# A nanobody against a GNAT family acetyltransferase

A loop leucine marks this site on a GNAT family acetyltransferase from Vibrionaceae, offering a nonpolar side chain to enclose and a backbone to hydrogen-bond. All structures and outcomes here are computed rather than measured.

Target sequence: MPIQPIVETTWLEILSLQEKAYLLVEPESLDVLRDKWLRSPSSCFIYRDGEQLMGYLLAHAWNKDRPPKLFQKLPEATNGNIMFLHDLAVADAALGKGIGSKLINHLVKVSALSGYKKIRLVAVQNSRLFWQKHGFTPVDISVCESYGSDARLMQREILV

Starting nanobody: EVQLVESGGGLVQPGGSLTLSCAASGSTIINYDLAWYRQAPGKKRELVAGITSGGSLKYMDSVKGRFTISRDNAKNSVYLQMNSLRAEDTAVYYCAAQRDGYPVSAYWGQGTLVTVSS

Folding the sequences together gives this model.
Amino acid sequence: MPIQPIVETTWLEILSLQEKAYLLVEPESLDVLRDKWLRSPSSCFIYRDGEQLMGYLLAHAWNKDRPPKLFQKLPEATNGNIMFLHDLAVADAALGKGIGSKLINHLVKVSALSGYKKIRLVAVQNSRLFWQKHGFTPVDISVCESYGSDARLMQREILV
Amino acid sequence: EVQLVESGGGLVQPGGSLTLSCAASGSTIINYDLAWYRQAPGKKRELVAGITSGGSLKYMDSVKGRFTISRDNAKNSVYLQMNSLRAEDTAVYYCAAQRDGYPVSAYWGQGTLVTVSS
């Protein structure tokens, strides 16, 4: 299976890909990212082709209308009906292979099987059209300035 | 499939000026966000200047007013004009390009060395 769970040794590759994926956006520390994985390991996964990590997706449970704050660990209670897609990045070698879509579709499947009602994310780096093509629509709720001035909260309903 | 080649690095005295160039090949850069990063020995790579596909600019605080990033889509190139250079600007400078609106890792050049020394 090219989609695989994250294990401790995977994090070096994930950080390497993240560093390359966020050119004009400040990356979060390993401790902050690992906190999300440790809280929701079944919603964090990678796409691997042979030995190469081609992409990763980090998502976690959420229970508030406003998105979680960046650059800090999650609050103690996050259980709820929102699957918050925190991070998605794909390698340049994955371009044209639909790996981003495969990761998104896997999250939708996992979320539906686990009883979530919606997936939410904050679109950054002018990515709103990309997310719209994947079934996300804007939500009229303000987001923290730490996400950037072009950030927009978006969601996709999970149909059971 | 974008390849980036930096040029224009060298030895320059404090207070001097230098222009870095980055030539892209393999794809047009028109839909790419572009950046210059630098890395001094023993330090983390840091963003120096960025310019989005739409023309928006970003600079680190210590270079504001001294450095100017620009792009020339017709020549498939990005530039960094560096004025009023200081010893702390000594680093390897890297050009990077990332497709706008798509969560794909950036392409990186191999770097060009800038040394500011009297």

Numbering runs sequentially along each chain, not by an antibody scheme. The leucine is target Leu23, initially surrounded by binder Ala35, Tyr37, Ala96, Gln98 and Trp108. The binder's CDR3 loop also runs along the target strand bearing Leu88 and Val90.

## The leucine loop and the adjoining strand

D33V+A96F sends predicted binding sharply downward. Binder Asp33 originally rests against target Leu24, and Ala96 against target Leu23, but the variant cannot be placed reliably. Phenylalanine may crowd the leucine, although either mutation could be responsible.

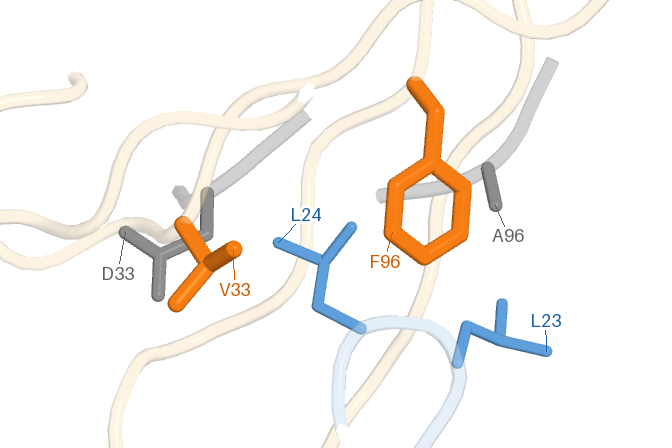
D33V+A96F beside target Leu23 and Leu24, with old side chains gray, new ones orange and target residues blue. Only one of the repeated predictions is pictured each time, with dashes for its possible hydrogen bonds; the description keeps to bonds found in a majority of the models.

Relative to the starting design, G101S+S105M makes the predicted interaction stronger, and both mutations are kept. Binder residue 101 still only grazes the target. Ser105 hydrogen-bonds to target Val90 and Asp92, whereas Met105 lies against Val90, Ala91, Asp92 and Leu95. The backbone bond to target Val90 passes to binder Val104, and binder Tyr102 gains contact with target Ser127 and Trp131. The benefit may therefore come from CDR3 settling differently as a whole.

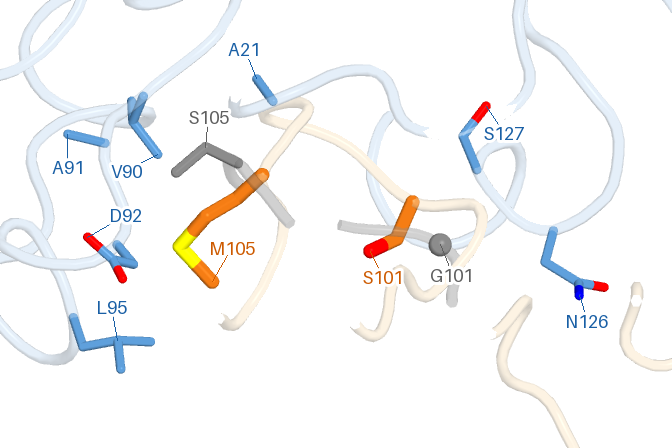
G101S+S105M with target Val90, Asp92, Leu95 and Ser127.

When evaluated, G50L+Y102I greatly hurts modelled binding. Binder Gly50 sits at the fringe of target Leu24, while Tyr102 meets target Ser127, Phe130 and Trp131. The variant has no dependable pose, perhaps through added bulk at 50, loss of the ring at 102, or both.

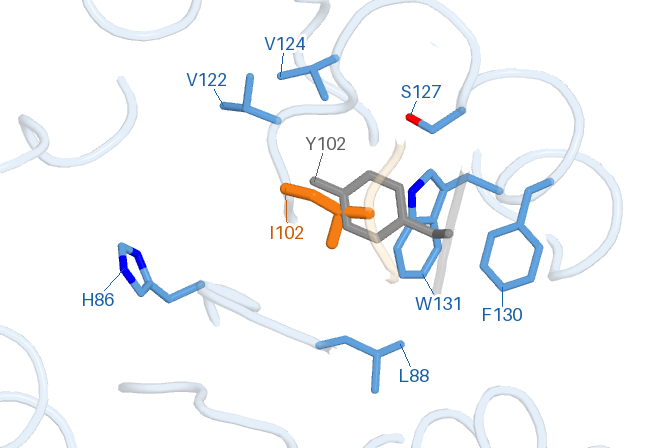
The Y102I mutation among target Ser127, Phe130 and Trp131.

For P103L+Y107E, predicted binding falls steeply. Binder Pro103 nestles against target Leu88, Val90, Gly100 and Phe130, and binder Tyr107 covers target Leu95. No trustworthy arrangement emerges after mutation. Losing proline's rigidity and putting a charge beside a leucine are both plausible costs.

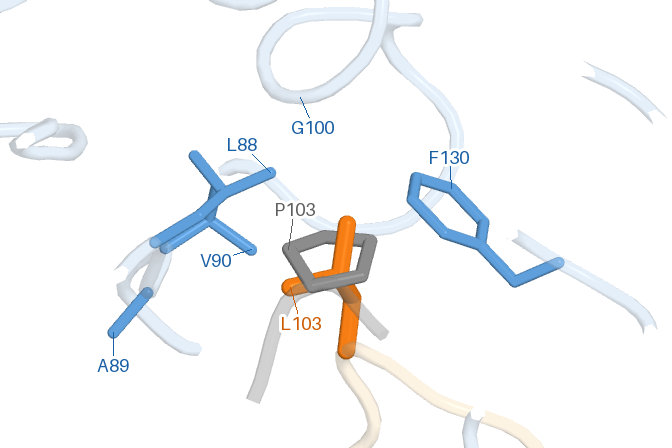
The P103L mutation beside target Leu88, Val90 and Phe130.

Compared with the best design so far, V104K strengthens the computed interaction and is carried forward. Like valine, binder Lys104 touches target Tyr22 and Ala89 and pairs its backbone with target Leu88 and Val90. Contact with target Ala21 disappears, as does the hydrogen bond from binder Tyr37 to target Leu23. No salt bridge appears, and the contacts do not explain the gain.

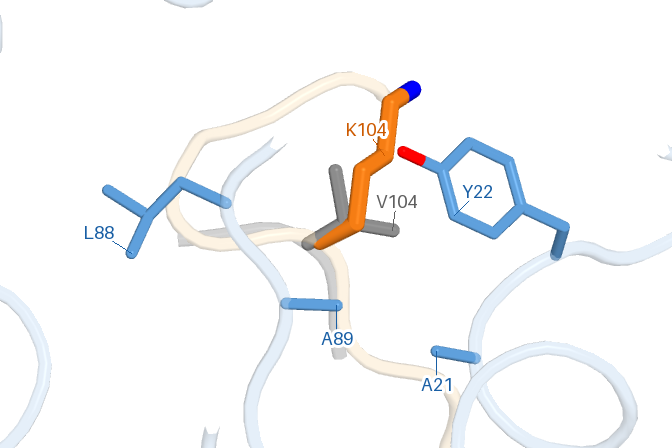
V104K with target Ala21, Tyr22, Leu88 and Ala89.

## The base of CDR3

Q98V+Y107I is predicted to hurt binding severely. Binder Gln98 hydrogen-bonds to the backbone of target Ala21 and Leu23; valine still touches Leu23 but has no polar group for those bonds. Binder Ile107 loses the tyrosine's hold on target Leu95, and Lys104 loses its backbone bond to target Leu88. Either mutation could contribute.

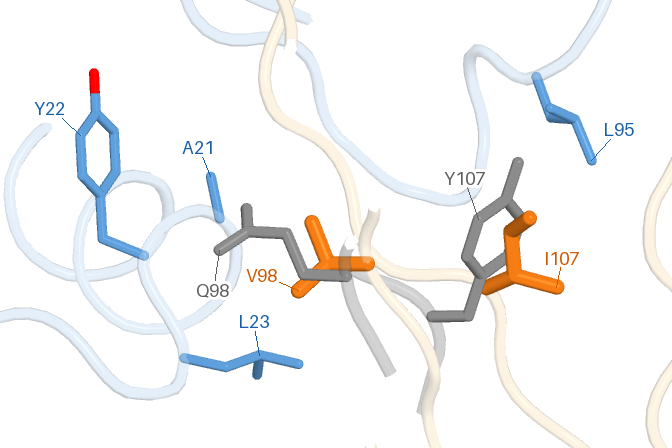
Q98V+Y107I with target Ala21, Leu23 and Leu95.

Q98L alone drives predicted binding far down, leaving no reliable pose. Leucine is close to glutamine in size but lacks its amide. This suggests that binder position 98 needs to satisfy the target loop's polar backbone, however greasy the neighboring side chains are.

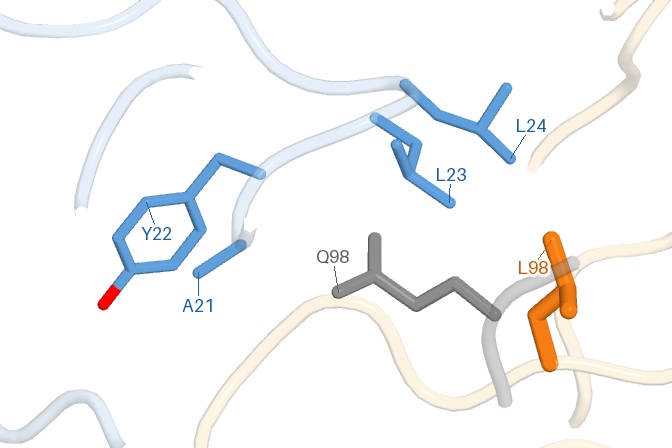
Q98L beside target Ala21, Tyr22, Leu23 and Leu24.

Against the best design so far, A96K+P103F+K104M+Y107L makes the modelled interaction much weaker. The original residues span target Leu23, the Leu88 to Val90 strand and Leu95, and their replacements cannot be confidently located. A charge beside Leu23 or a bulky ring replacing proline could be disruptive, but the effects cannot be separated.

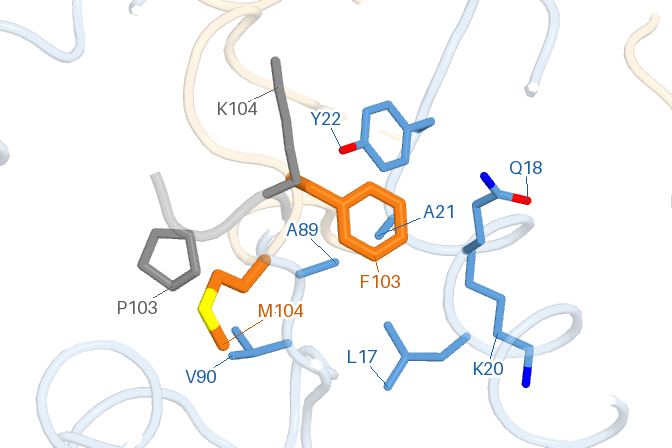
P103F and K104M, with the variant laid onto the earlier design's pose, near target Ala21, Tyr22, Ala89 and Val90.

## The CDR3 tip and the aromatic patch

Evaluated alone, Y102I hurts predicted binding. Binder Ile102 reaches target Ser127, Phe130 and Trp131 just as tyrosine does, but a branched chain probably fits these aromatics less well than a flat ring. The loss is milder than with G50L+Y102I, hinting that G50L adds harm, although the backgrounds differ at position 104.

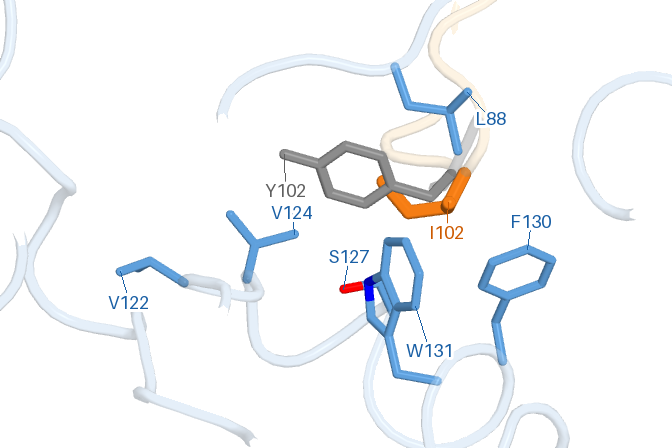
Y102I facing target Ser127, Phe130 and Trp131.

With R99E+S101G+Y102W+M105A, predicted binding moves upward, and this becomes the best design so far. Binder Trp102 keeps the tyrosine's partners and extends to target Asp87 and Leu88. Binder Ala105 touches target Val90 and Leu95, giving up methionine's contact with Ala91 and Asp92. Binder residue 99 makes no lasting contact in either form, and 101 remains peripheral. The broader ring is an attractive explanation, though this variant does not isolate it.

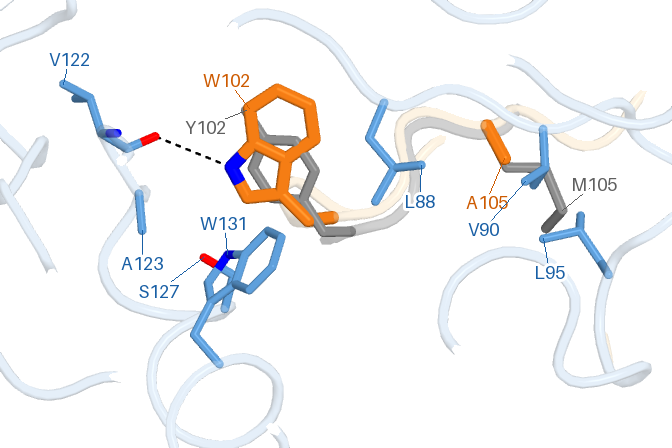
Y102W and M105A with target Leu88, Val90, Leu95 and Trp131.

Relative to that design, D100G+W102Y weakens the expected interaction. Binder Asp100 leans on target Val124, whereas glycine merely brushes target Asn126. Tyrosine at 102 no longer reaches target Asp87 and Leu88. Both changes remove packing, and new contacts from binder Pro103 to target Ala89 and Gly100 apparently do not compensate.

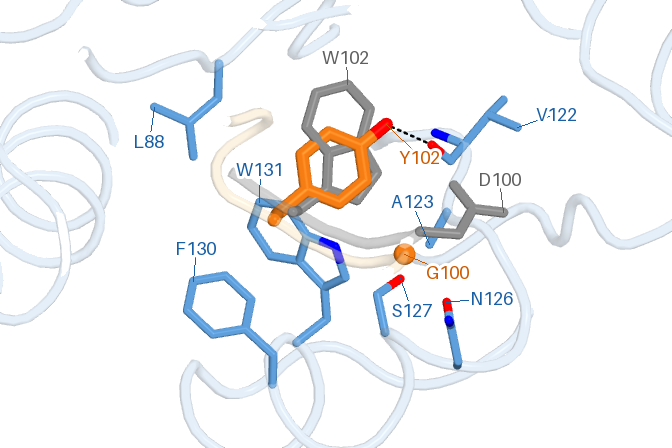
D100G+W102Y with target Leu88, Asn126, Phe130 and Trp131.

## The strand edge and its flanks

L34Y+K104Y does great harm to computed binding. Binder residue 34 only skims target Leu24 either way. Binder Tyr104 leaves target Tyr22 and Ala89 for Leu88, Phe130 and Trp131, hydrogen-bonding to Ser127 and Trp131 but losing the backbone bond to Leu88. Binder Gln98 also loses its bond to target Leu23. The new ring may compete for the patch used by binder Trp102, pulling CDR3 out of line.

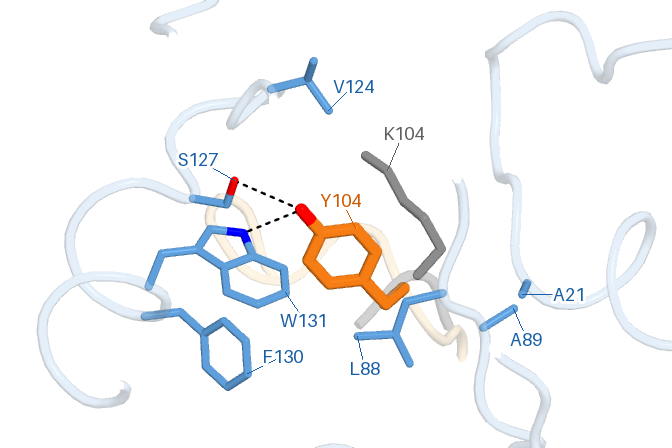
The K104Y mutation with target Leu88, Ser127, Phe130 and Trp131.

For I30S+W102Y+K104P+A105S, the predicted direction of binding is downward. Binder residue 30 has no stable contact before or after, and Tyr102 loses target Asp87. Binder Pro104, which lacks a backbone NH, keeps the bond to target Val90 but not to Leu88. Binder Ser105 adds hydrogen bonds to the backbone of target Val90, Ala91 and Asp92, seemingly too little to offset the losses.

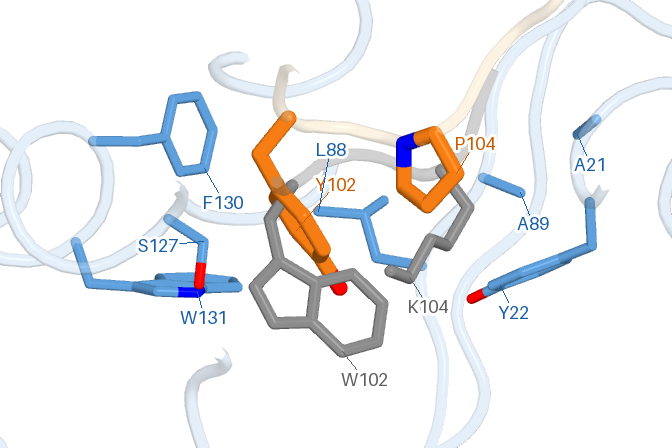
W102Y and K104P with target Tyr22, Leu88, Phe130 and Trp131.

Compared with the best design so far, I30S+W102Y+K104V+A105S makes the predicted interaction far weaker, with no credible placement along the target strand or aromatic patch. It differs from the preceding variant only by valine in place of proline. Since binder Val104 pairs with the strand in an earlier design, its effect seems to depend on its neighbors.

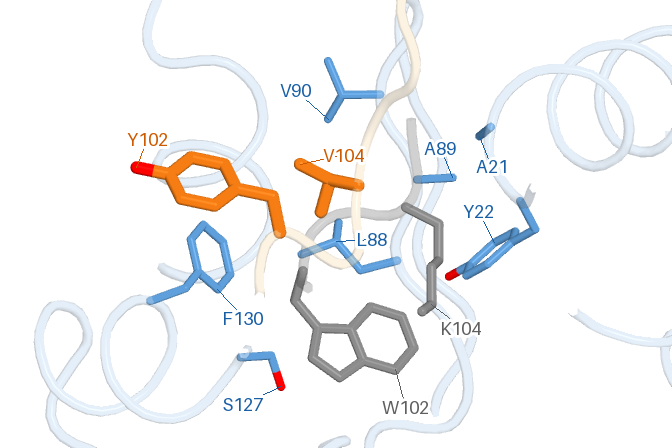
W102Y and K104V with target Tyr22, Leu88, Val90 and Phe130.

On evaluation, K104P+A105S badly hurts modelled binding. Serine again adds its hydrogen bonds, while proline again forfeits the bond to target Leu88, a likely cost. Binder Trp102 also slips from target Asp87 and Leu88, and binder Asp100 trades packing on target Val124 for a bond to Asn126. The contacts leave unclear why this pair fares better when accompanied by I30S+W102Y.

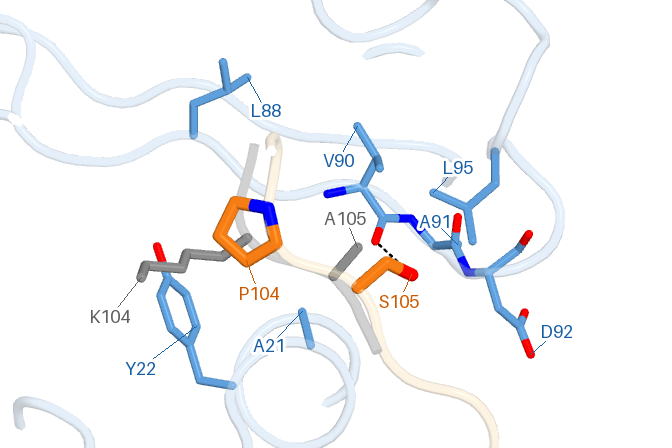
K104P+A105S along target Tyr22, Leu88, Val90 and Asp92.

D100N+G101I lowers predicted binding. Binder Asn100 preserves the contact with target Val124, and Ile101 presses on target Asn126, whereas glycine hardly meets the surface. Farther away, binder Trp108 loses its backbone hydrogen bond to target Asp92. A bulky, branched residue may strain the turn, though removing the charge could also matter.

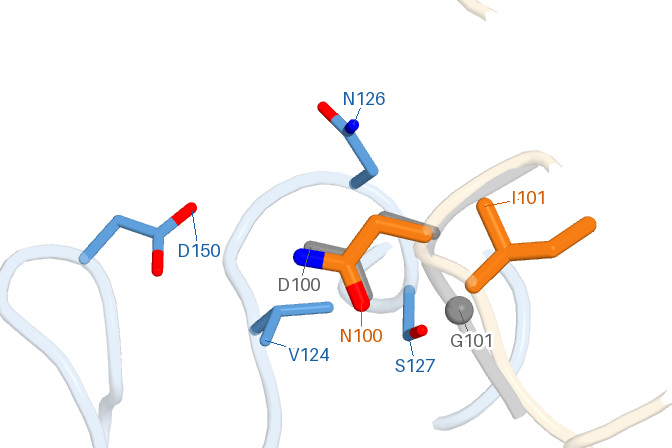
D100N+G101I beside target Val124, Asn126 and Ser127.

## The interface as a whole

The best design overall carries R99E+Y102W+V104K+S105A relative to the start, with position 101 back to glycine. Its predicted binding is far better than the starting nanobody's, and its interface is modelled with moderate confidence.

Final sequence: EVQLVESGGGLVQPGGSLTLSCAASGSTIINYDLAWYRQAPGKKRELVAGITSGGSLKYMDSVKGRFTISRDNAKNSVYLQMNSLRAEDTAVYYCAAQEDGWPKAAYWGQGTLVTVSS

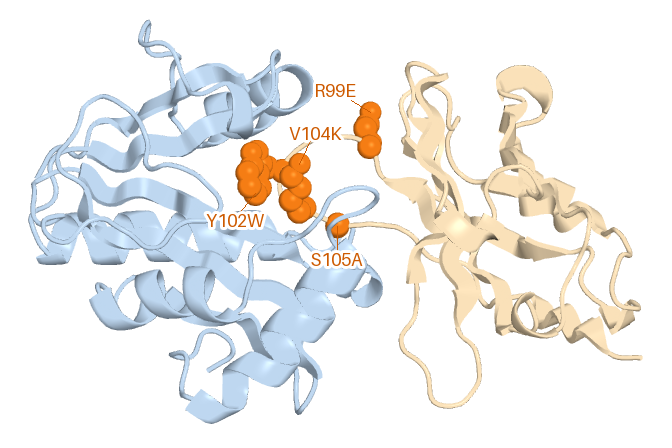
The final complex, with the target pale blue, the binder pale orange and side chains that differ from the start as orange spheres.

The predictions favor a binder that cups target Leu23 with Tyr37, Trp108 and small alanines at 96 and 106, while the amide of Gln98 bonds to the target loop's backbone. At binder position 102 they favor a broad aromatic, tryptophan in the best design, against target Leu88, Phe130 and Trp131, followed by a compact Pro103.

Binder position 104 should pair its backbone with target Leu88 and Val90, and lysine is predicted to serve better there than valine. Alanine suffices at binder position 105, joining Tyr107 over target Leu95.

The clearest things to avoid are aliphatic replacements for binder Gln98 or the ring at 102. Bulk at 50 or 96, replacement of Pro103 or Tyr107, and proline or tyrosine at 104 also accompany weaker predicted binding, though only in combination with other mutations. In these models, extra side-chain hydrogen bonds do not rescue variants that lose backbone pairing with the target strand.